# A helical minibinder against a Corynebacterium thioesterase domain

Our target is a thioesterase domain-containing protein from Corynebacterium. The site is built largely from helices and loops, with leucines, tyrosines and alanines alongside glutamates and exposed backbone.

Here is the target: MEMDFSKLMELRDRQLTDDELAYLNAHHVEFDSFIGLHFTAFGPEKITATVEADPRHHQPAGQVNGGVFCAIGESMGSYAGYAAAGAPVVGMNNNTDLIRSVTSGTIEAEASPVHLGRRTQIWRIEMKQGGKIVAITTLRTMVMA

And here is our starting binder, 63 residues long: MTEEERLRHRAEIMVFIIIVFALRRGKSKEEIERIVARLARYFPEMRSAIEQATEKQLEKRLS

A model of the two together, with the target as the first chain:
Amino acid sequence: MEMDFSKLMELRDRQLTDDELAYLNAHHVEFDSFIGLHFTAFGPEKITATVEADPRHHQPAGQVNGGVFCAIGESMGSYAGYAAAGAPVVGMNNNTDLIRSVTSGTIEAEASPVHLGRRTQIWRIEMKQGGKIVAITTLRTMVMA
Amino acid sequence: MTEEERLRHRAEIMVFIIIVFALRRGKSKEEIERIVARLARYFPEMRSAIEQATEKQLEKRLS
């Protein structure tokens, strides 16, 4: 019986399958479930998610609380960091620029690597609604030794 | 949700993300066992859940 090394290499840099993505979305911790984080793609080519803005996200004036965008960025960058490092990571800094307000509808978020070092990672998460940027997170993580 | 259920869910998501991509990077079973041992040291209250989640993921993907 021979190990199929070519098959393993074909999987190395691929997106999660539909079943794997469903597993990821079904196993969110309570906080990510509460904000409604829903991954639509996850892997080295693309990491995307949505959040459906809902009254539970609102600050008193009826707009999505700015902290929700920070939370989306933190969770997406951390999951991406775990995947990239193959080890636990912790957030060290979250800078989130709030650019446009959101009241309702779909927030679309995309995470991309800025820096993937041995000990430190930097992720950028762009959040959009209707194709327009509403927030940008820069997340710095540390790989746990 | 009970504390046991919470710990199981946390272990399941951490183990899933790490192991899926470790296998795709060609890590051996022994290397993955070392990663699991390190996770368990960082989160000792989740050790049983981490080990169970790891066994489930490896069985699913190496069978």

Nothing here is measured in a lab: structures and outcomes alike are computer predictions.

The binder's first helix lays Ile13, Met14, Phe16, Ile17, Ile18 and Phe21 across the site. Its second helix meets target Pro88, Met144 and Ala145, and its third reaches target Glu20. Each round changes the best binder so far, which I'll call the parent sequence, and only an improvement is carried forward.

## The rim and the central helix

We begin with arginine 10 to methionine and arginine 38 to phenylalanine, and the outcome is a large predicted loss of binding. In the parent sequence, Arg10 grazes target Val29 and Arg38 rests on target Ala145. The variant has no reliable placement, so we can't tell which change is responsible.

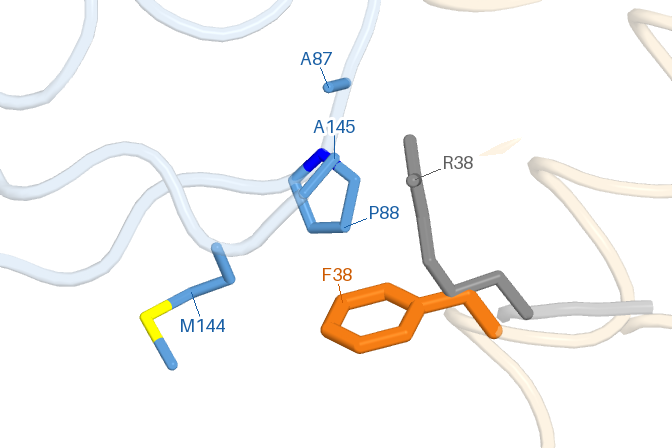
Arginine 38 to phenylalanine near target Met144 and Ala145, with the old side chain gray, the new one orange and the target's residues blue. These views use one predicted model apiece and draw its polar contacts as dashes; the description keeps to bonds found in a majority of the models.

Here's what arginine 6 to leucine with arginine 38 to glutamine does: it lowers predicted affinity. Binder Arg6 forms a salt bridge with target Glu30, which leucine cannot do. That may be the cost, but the neighbor of target Ala145 changes too, and the new arrangement is uncertain.

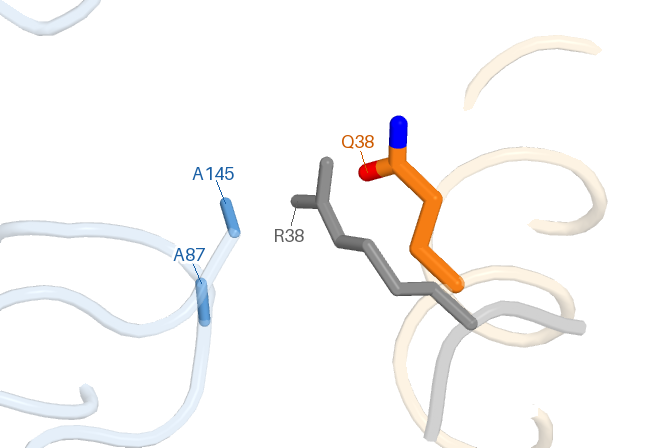
Arginine 38 to glutamine, with target Ala87 and Ala145.

Phenylalanine 21 to tyrosine with glutamine 57 to tryptophan: a much worse binder, by prediction. Binder Phe21 sits among target Leu16, Phe42, Gly43 and Ala83, where an added hydroxyl might be buried without a partner. But tryptophan also adds bulk near target Tyr23, and we have no trustworthy structure to decide between them.

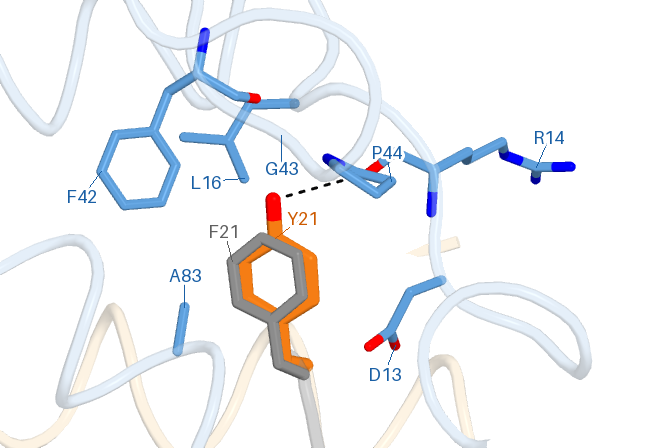
Phenylalanine 21 to tyrosine among target Leu16, Phe42, Gly43 and Ala83.

The outcome of histidine 9 to methionine with isoleucine 17 to phenylalanine is no real change in predicted binding. Binder Met9 lies against target His28 and Val29, where histidine only brushed His27. Binder Phe17 keeps target Leu24, Tyr79 and Tyr82 and trades Ala83 for Phe42, so this hydrophobic patch seems to have room for a ring.

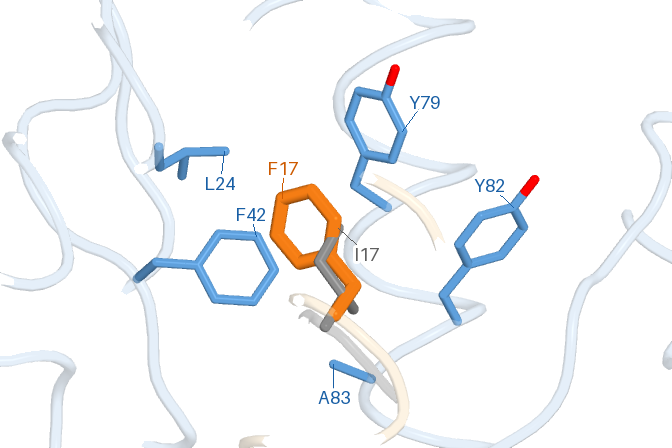
Isoleucine 17 to phenylalanine, with target Leu24, Phe42, Tyr79 and Tyr82.

## The second helix and the target's proline loop

Now tyrosine 42 to leucine, which raises predicted affinity sharply. The tyrosine touches target Met144 and Ala145 and hydrogen bonds to the latter's backbone. Leucine gives up Ala145, keeps Met144 and reaches target Pro88, as binder Met14 and Ile18 now do too. My reading is that the smaller side chain lets both helices close around the proline, outweighing an exposed hydrogen bond. This becomes the parent sequence.

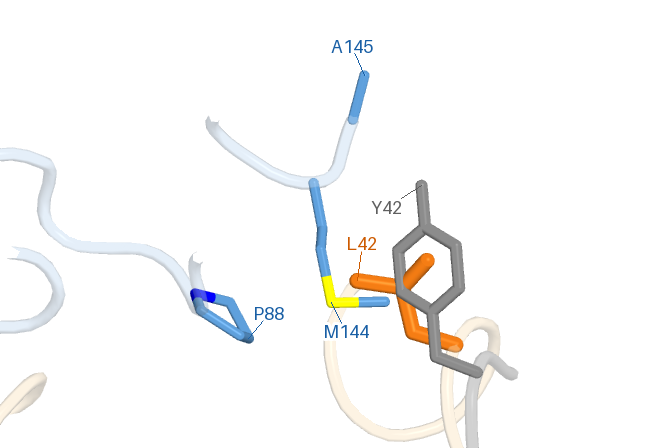
Tyrosine 42 to leucine, with target Pro88, Met144 and Ala145.

## The polar edges

Glutamate 12 to arginine: probably a neutral change for modelled binding. Both side chains lean on target His27, which suggests that the sign of the charge matters little at this spot on the first helix.

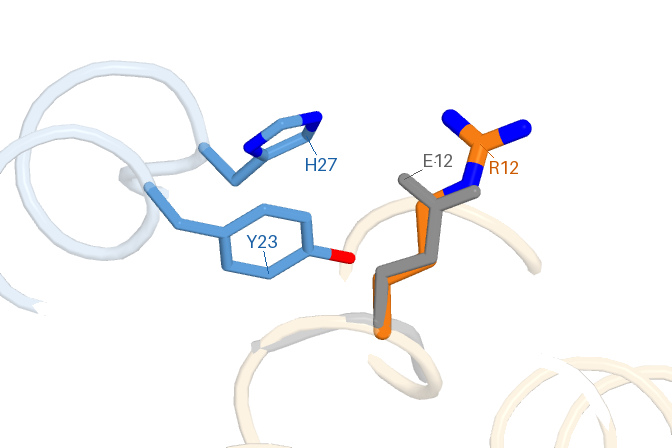
Glutamate 12 to arginine beside target Tyr23 and His27.

The outcome of glutamate 12 to tyrosine with arginine 61 to tyrosine is a large loss of computed binding. Tyrosine cannot replace the salt bridge from binder Arg61 to target Glu20, and a ring might fit poorly beside target His27. Both are guesses, since the complex is no longer predicted with confidence.

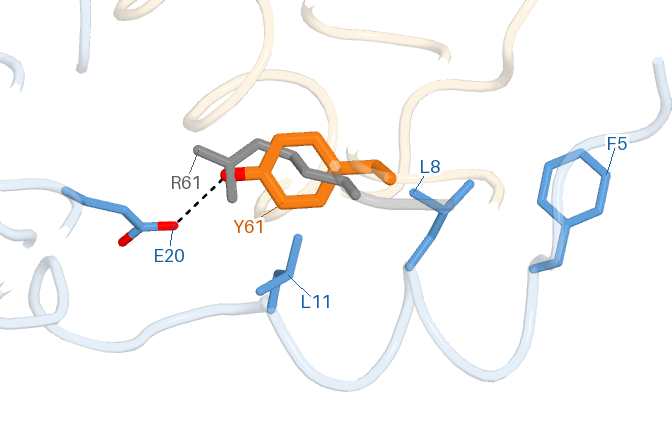
Arginine 61 to tyrosine, with target Phe5, Leu8, Leu11 and Glu20.

Here's what arginine 25 to lysine with serine 63 to glycine does: it leaves expected affinity about where it was. The arginine hydrogen bonds to the backbone of target Ala83, and lysine, another long donor, reaches both Ala83 and Ala84. The binder's last residue makes no lasting contact either way.

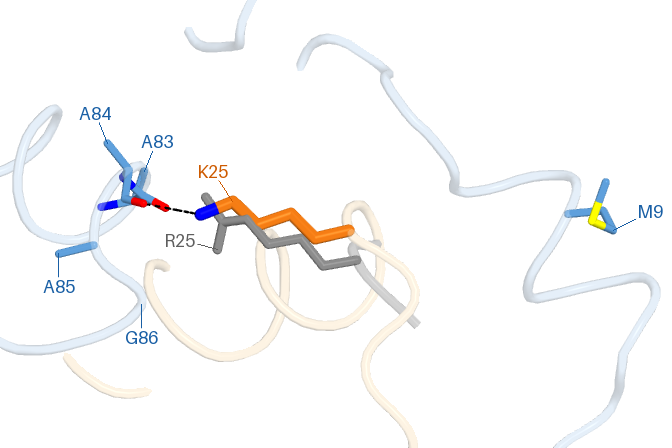
Arginine 25 to lysine beside target Ala83 and Ala84.

Arginine 38 to histidine: predicted to be roughly neutral. Where arginine only skims target Ala145, histidine rests against it and hydrogen bonds to the backbone of target Met144. Meanwhile binder Met1 leaves target Glu30. Notice that extra local contact need not mean a better design.

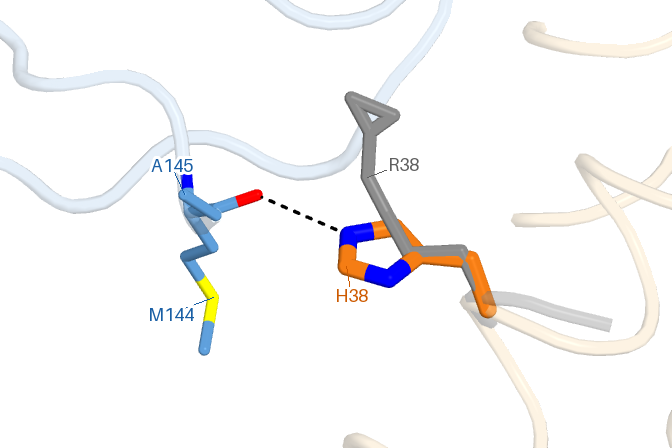
Arginine 38 to histidine, with target Met144 and Ala145.

The outcome of arginine 25 to serine is a loss of predicted binding. The hydrogen bond to the backbone of target Ala83 disappears, and serine finds no steady partner. Since lysine is tolerated, the likely requirement is enough length, perhaps with positive charge, to meet the carbonyls at the end of that target helix.

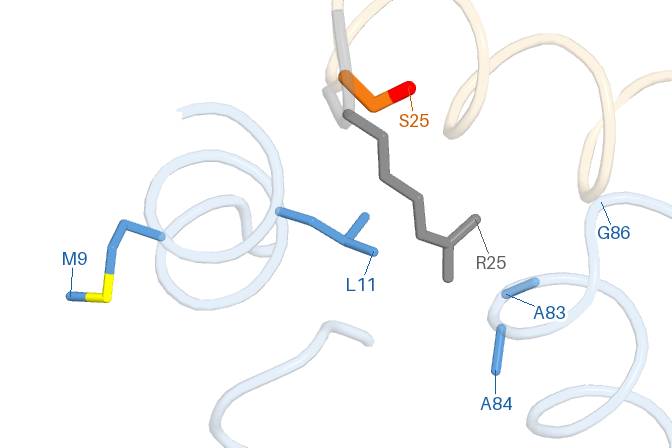
Arginine 25 to serine near target Ala83, Ala84 and Gly86.

## Along the first helix

Here's what isoleucine 18 to tryptophan does: it lowers predicted affinity drastically. The isoleucine fits against target Tyr82, Gly86, Ala87 and Pro88, and with tryptophan no dependable binding arrangement emerges. A surface so close to the target's backbone probably cannot make way for a double ring.

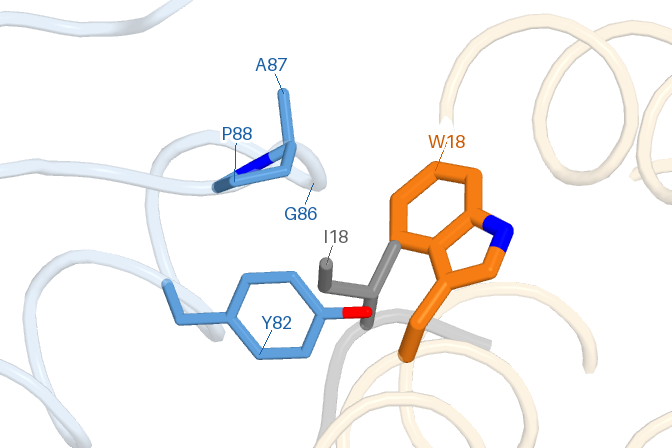
Isoleucine 18 to tryptophan, with target Tyr82, Gly86, Ala87 and Pro88.

Isoleucine 18 to valine with glutamine 57 to phenylalanine: expected to bind far worse. Valine offers the same patch one carbon less, while phenylalanine cannot make the hydrogen bond that binder Gln57 has here with target Tyr23. The variant's placement is uncertain. Position 18 may need a close size match, but this pair doesn't establish it.

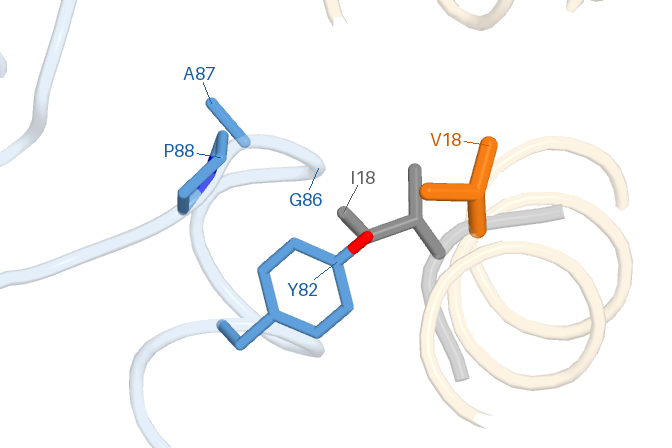
Isoleucine 18 to valine, with target Tyr82, Gly86, Ala87 and Pro88.

The outcome of histidine 9 to lysine with isoleucine 13 to leucine is no real change in modelled binding. Binder Lys9 settles more fully on target His27. Binder Leu13 keeps target His27 and exchanges Leu24 for Tyr79, apparently an even trade of hydrophobic contact.

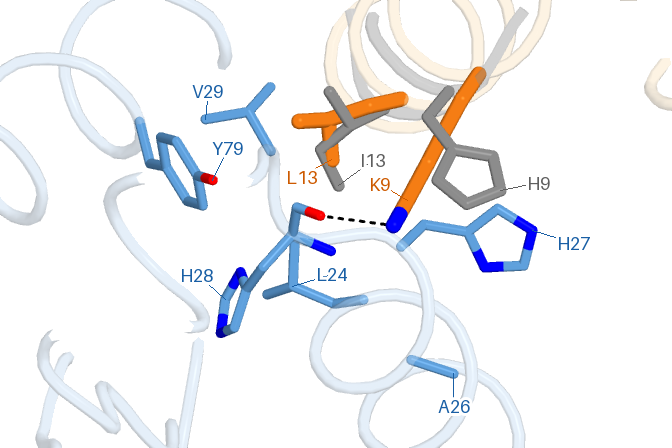
Isoleucine 13 to leucine and histidine 9 to lysine, with target Leu24, His27 and Tyr79.

Here's what histidine 9 to arginine with valine 20 to alanine does: it raises predicted affinity. Instead of brushing target His27, binder Arg9 hydrogen bonds to the backbone of target His28. Binder position 20 stays in marginal contact with target Leu16 and Glu20, while binder Ile18 loses target Tyr82 and Pro88. The new hydrogen bond is a tempting explanation, but neither change is tested alone. Both join Leu42 in the parent sequence.

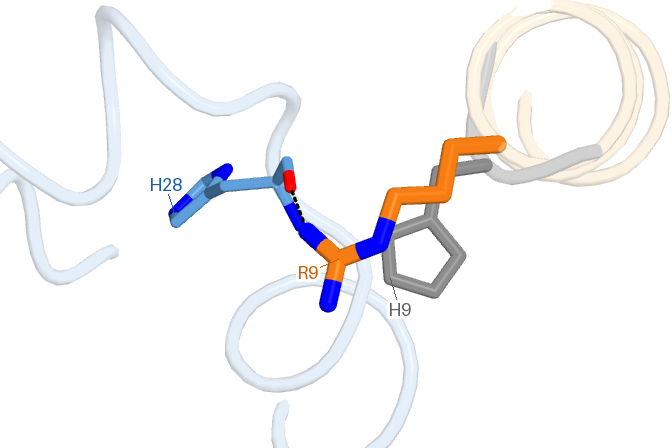
Histidine 9 to arginine beside target His28.

Arginine 25 to lysine, this time alone: probably neutral for predicted binding. Both residues hydrogen bond to the backbone of target Ala83 and Ala84, supporting the idea that either long, positive side chain will serve.

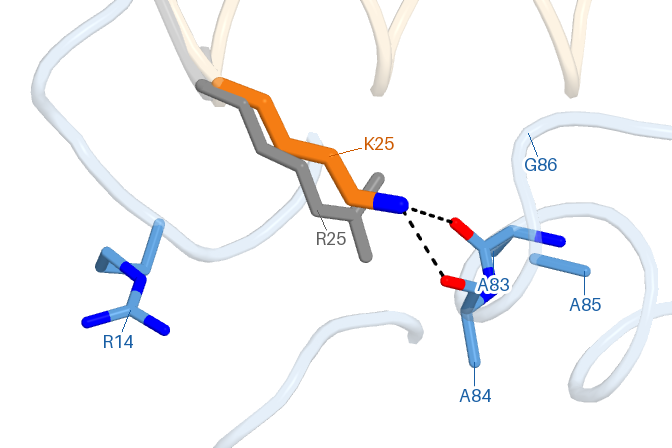
Arginine 25 to lysine, with target Arg14, Ala83 and Ala84.

## The outskirts of the interface

The outcome of isoleucine 32 to valine is essentially unchanged computed binding. Neither residue, on the binder's second helix, holds a contact with the target, so trimming a carbon presumably leaves the interface alone.

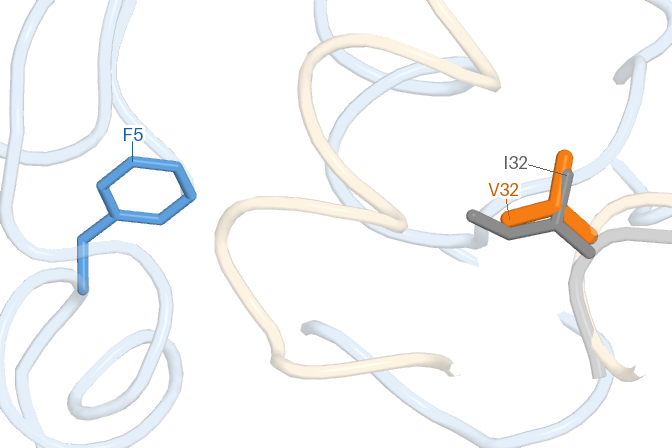
Isoleucine 32 to valine, with target Phe5.

Now arginine 10 to valine, which lowers expected affinity steeply. Both residues just graze target Val29, and although binder Met1 loses target Glu30, the contacts don't explain so large a drop. Valine is a poorer helix former and removes a charge. Our first round also replaced this arginine and fared badly, so arginine itself may matter.

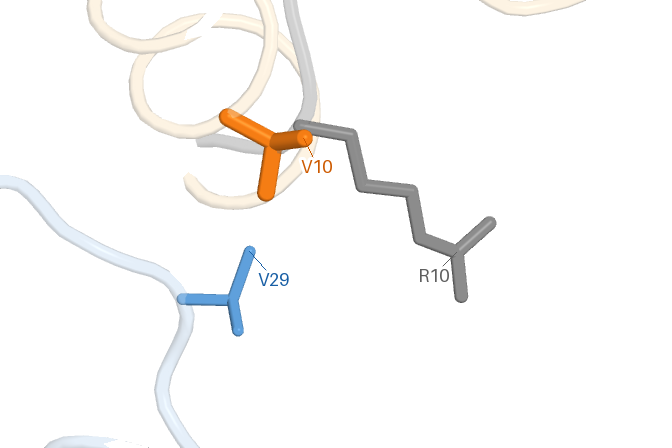
Arginine 10 to valine beside target Val29.

Methionine 46 to lysine with glutamine 57 to leucine: predicted to be a much worse binder. Position 46, in a binder loop, has no steady target contact before or after. Position 57 loses its light touch on target Tyr23, binder Phe16 loses target Leu16, and binder Ile18 regains target Pro88. These small shifts leave the result unexplained.

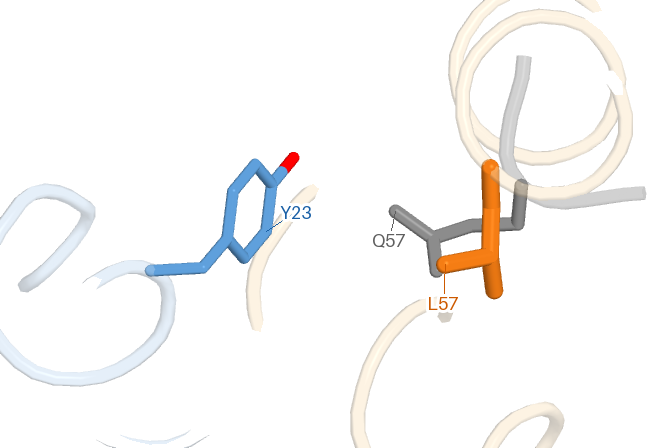
Glutamine 57 to leucine near target Tyr23.

The outcome of serine 28 to threonine with lysine 60 to phenylalanine is no real change in predicted binding. Binder loop position 28 engages the target in neither form. On the third helix, Phe60 drops the lysine's glancing contact with target Tyr23, which seems to contribute little.

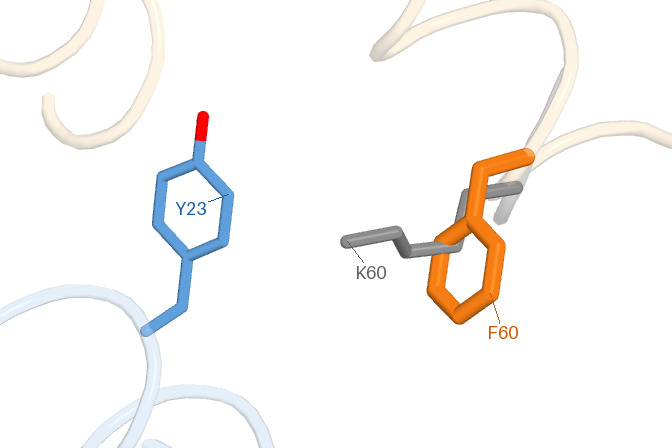
Lysine 60 to phenylalanine near target Tyr23.

## The whole interface

Our best design carries tyrosine 42 to leucine, histidine 9 to arginine and valine 20 to alanine. It is predicted to bind far better than the start, with a confidently modelled interface.

Here is its sequence: MTEEERLRRRAEIMVFIIIAFALRRGKSKEEIERIVARLARLFPEMRSAIEQATEKQLEKRLS

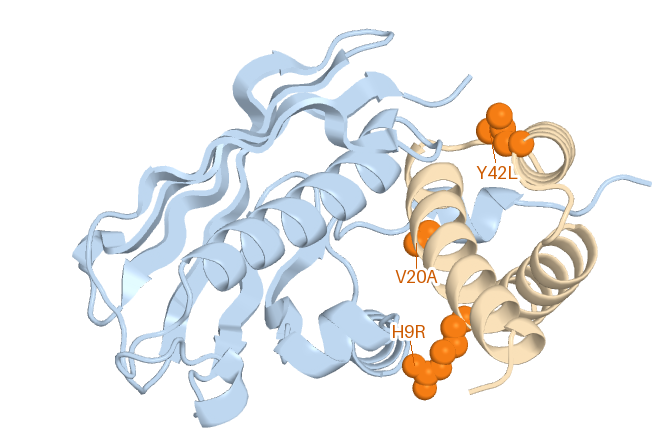
The final complex, with the target pale blue, the binder pale orange and the side chains that differ from the start as orange spheres.

So what does this target want? The predictions favor a hydrophobic face on the binder's first helix. Ile13, Phe16 and Ile17 gather around target Leu24, binder Phe21 sits by target Leu16 and Phe42, and binder Ile18 meets target Gly86 and Ala87. Leucine at 13 and phenylalanine at 17 are tolerated in the pairs tried. The clearest gain comes from leucine at binder position 42. In the final model it touches target Met144, while binder Met14, Leu39 and Phe43 surround target Pro88.

Around that core, the predictions favor long, positive side chains. Binder Arg6 pairs with target Glu30, and binder Arg24 and Arg61 with target Glu20. Binder Arg9, introduced with Ala20, reaches the backbone of target His28, and arginine or lysine at binder position 25 reaches that of target Ala83 and Ala84.

In the binder, they argue against tryptophan at 18, serine at 25 and valine at 10. More tentatively, because these were only changed in pairs, they favor leaving Arg6, Phe21, Gln57 and Arg61 as they are.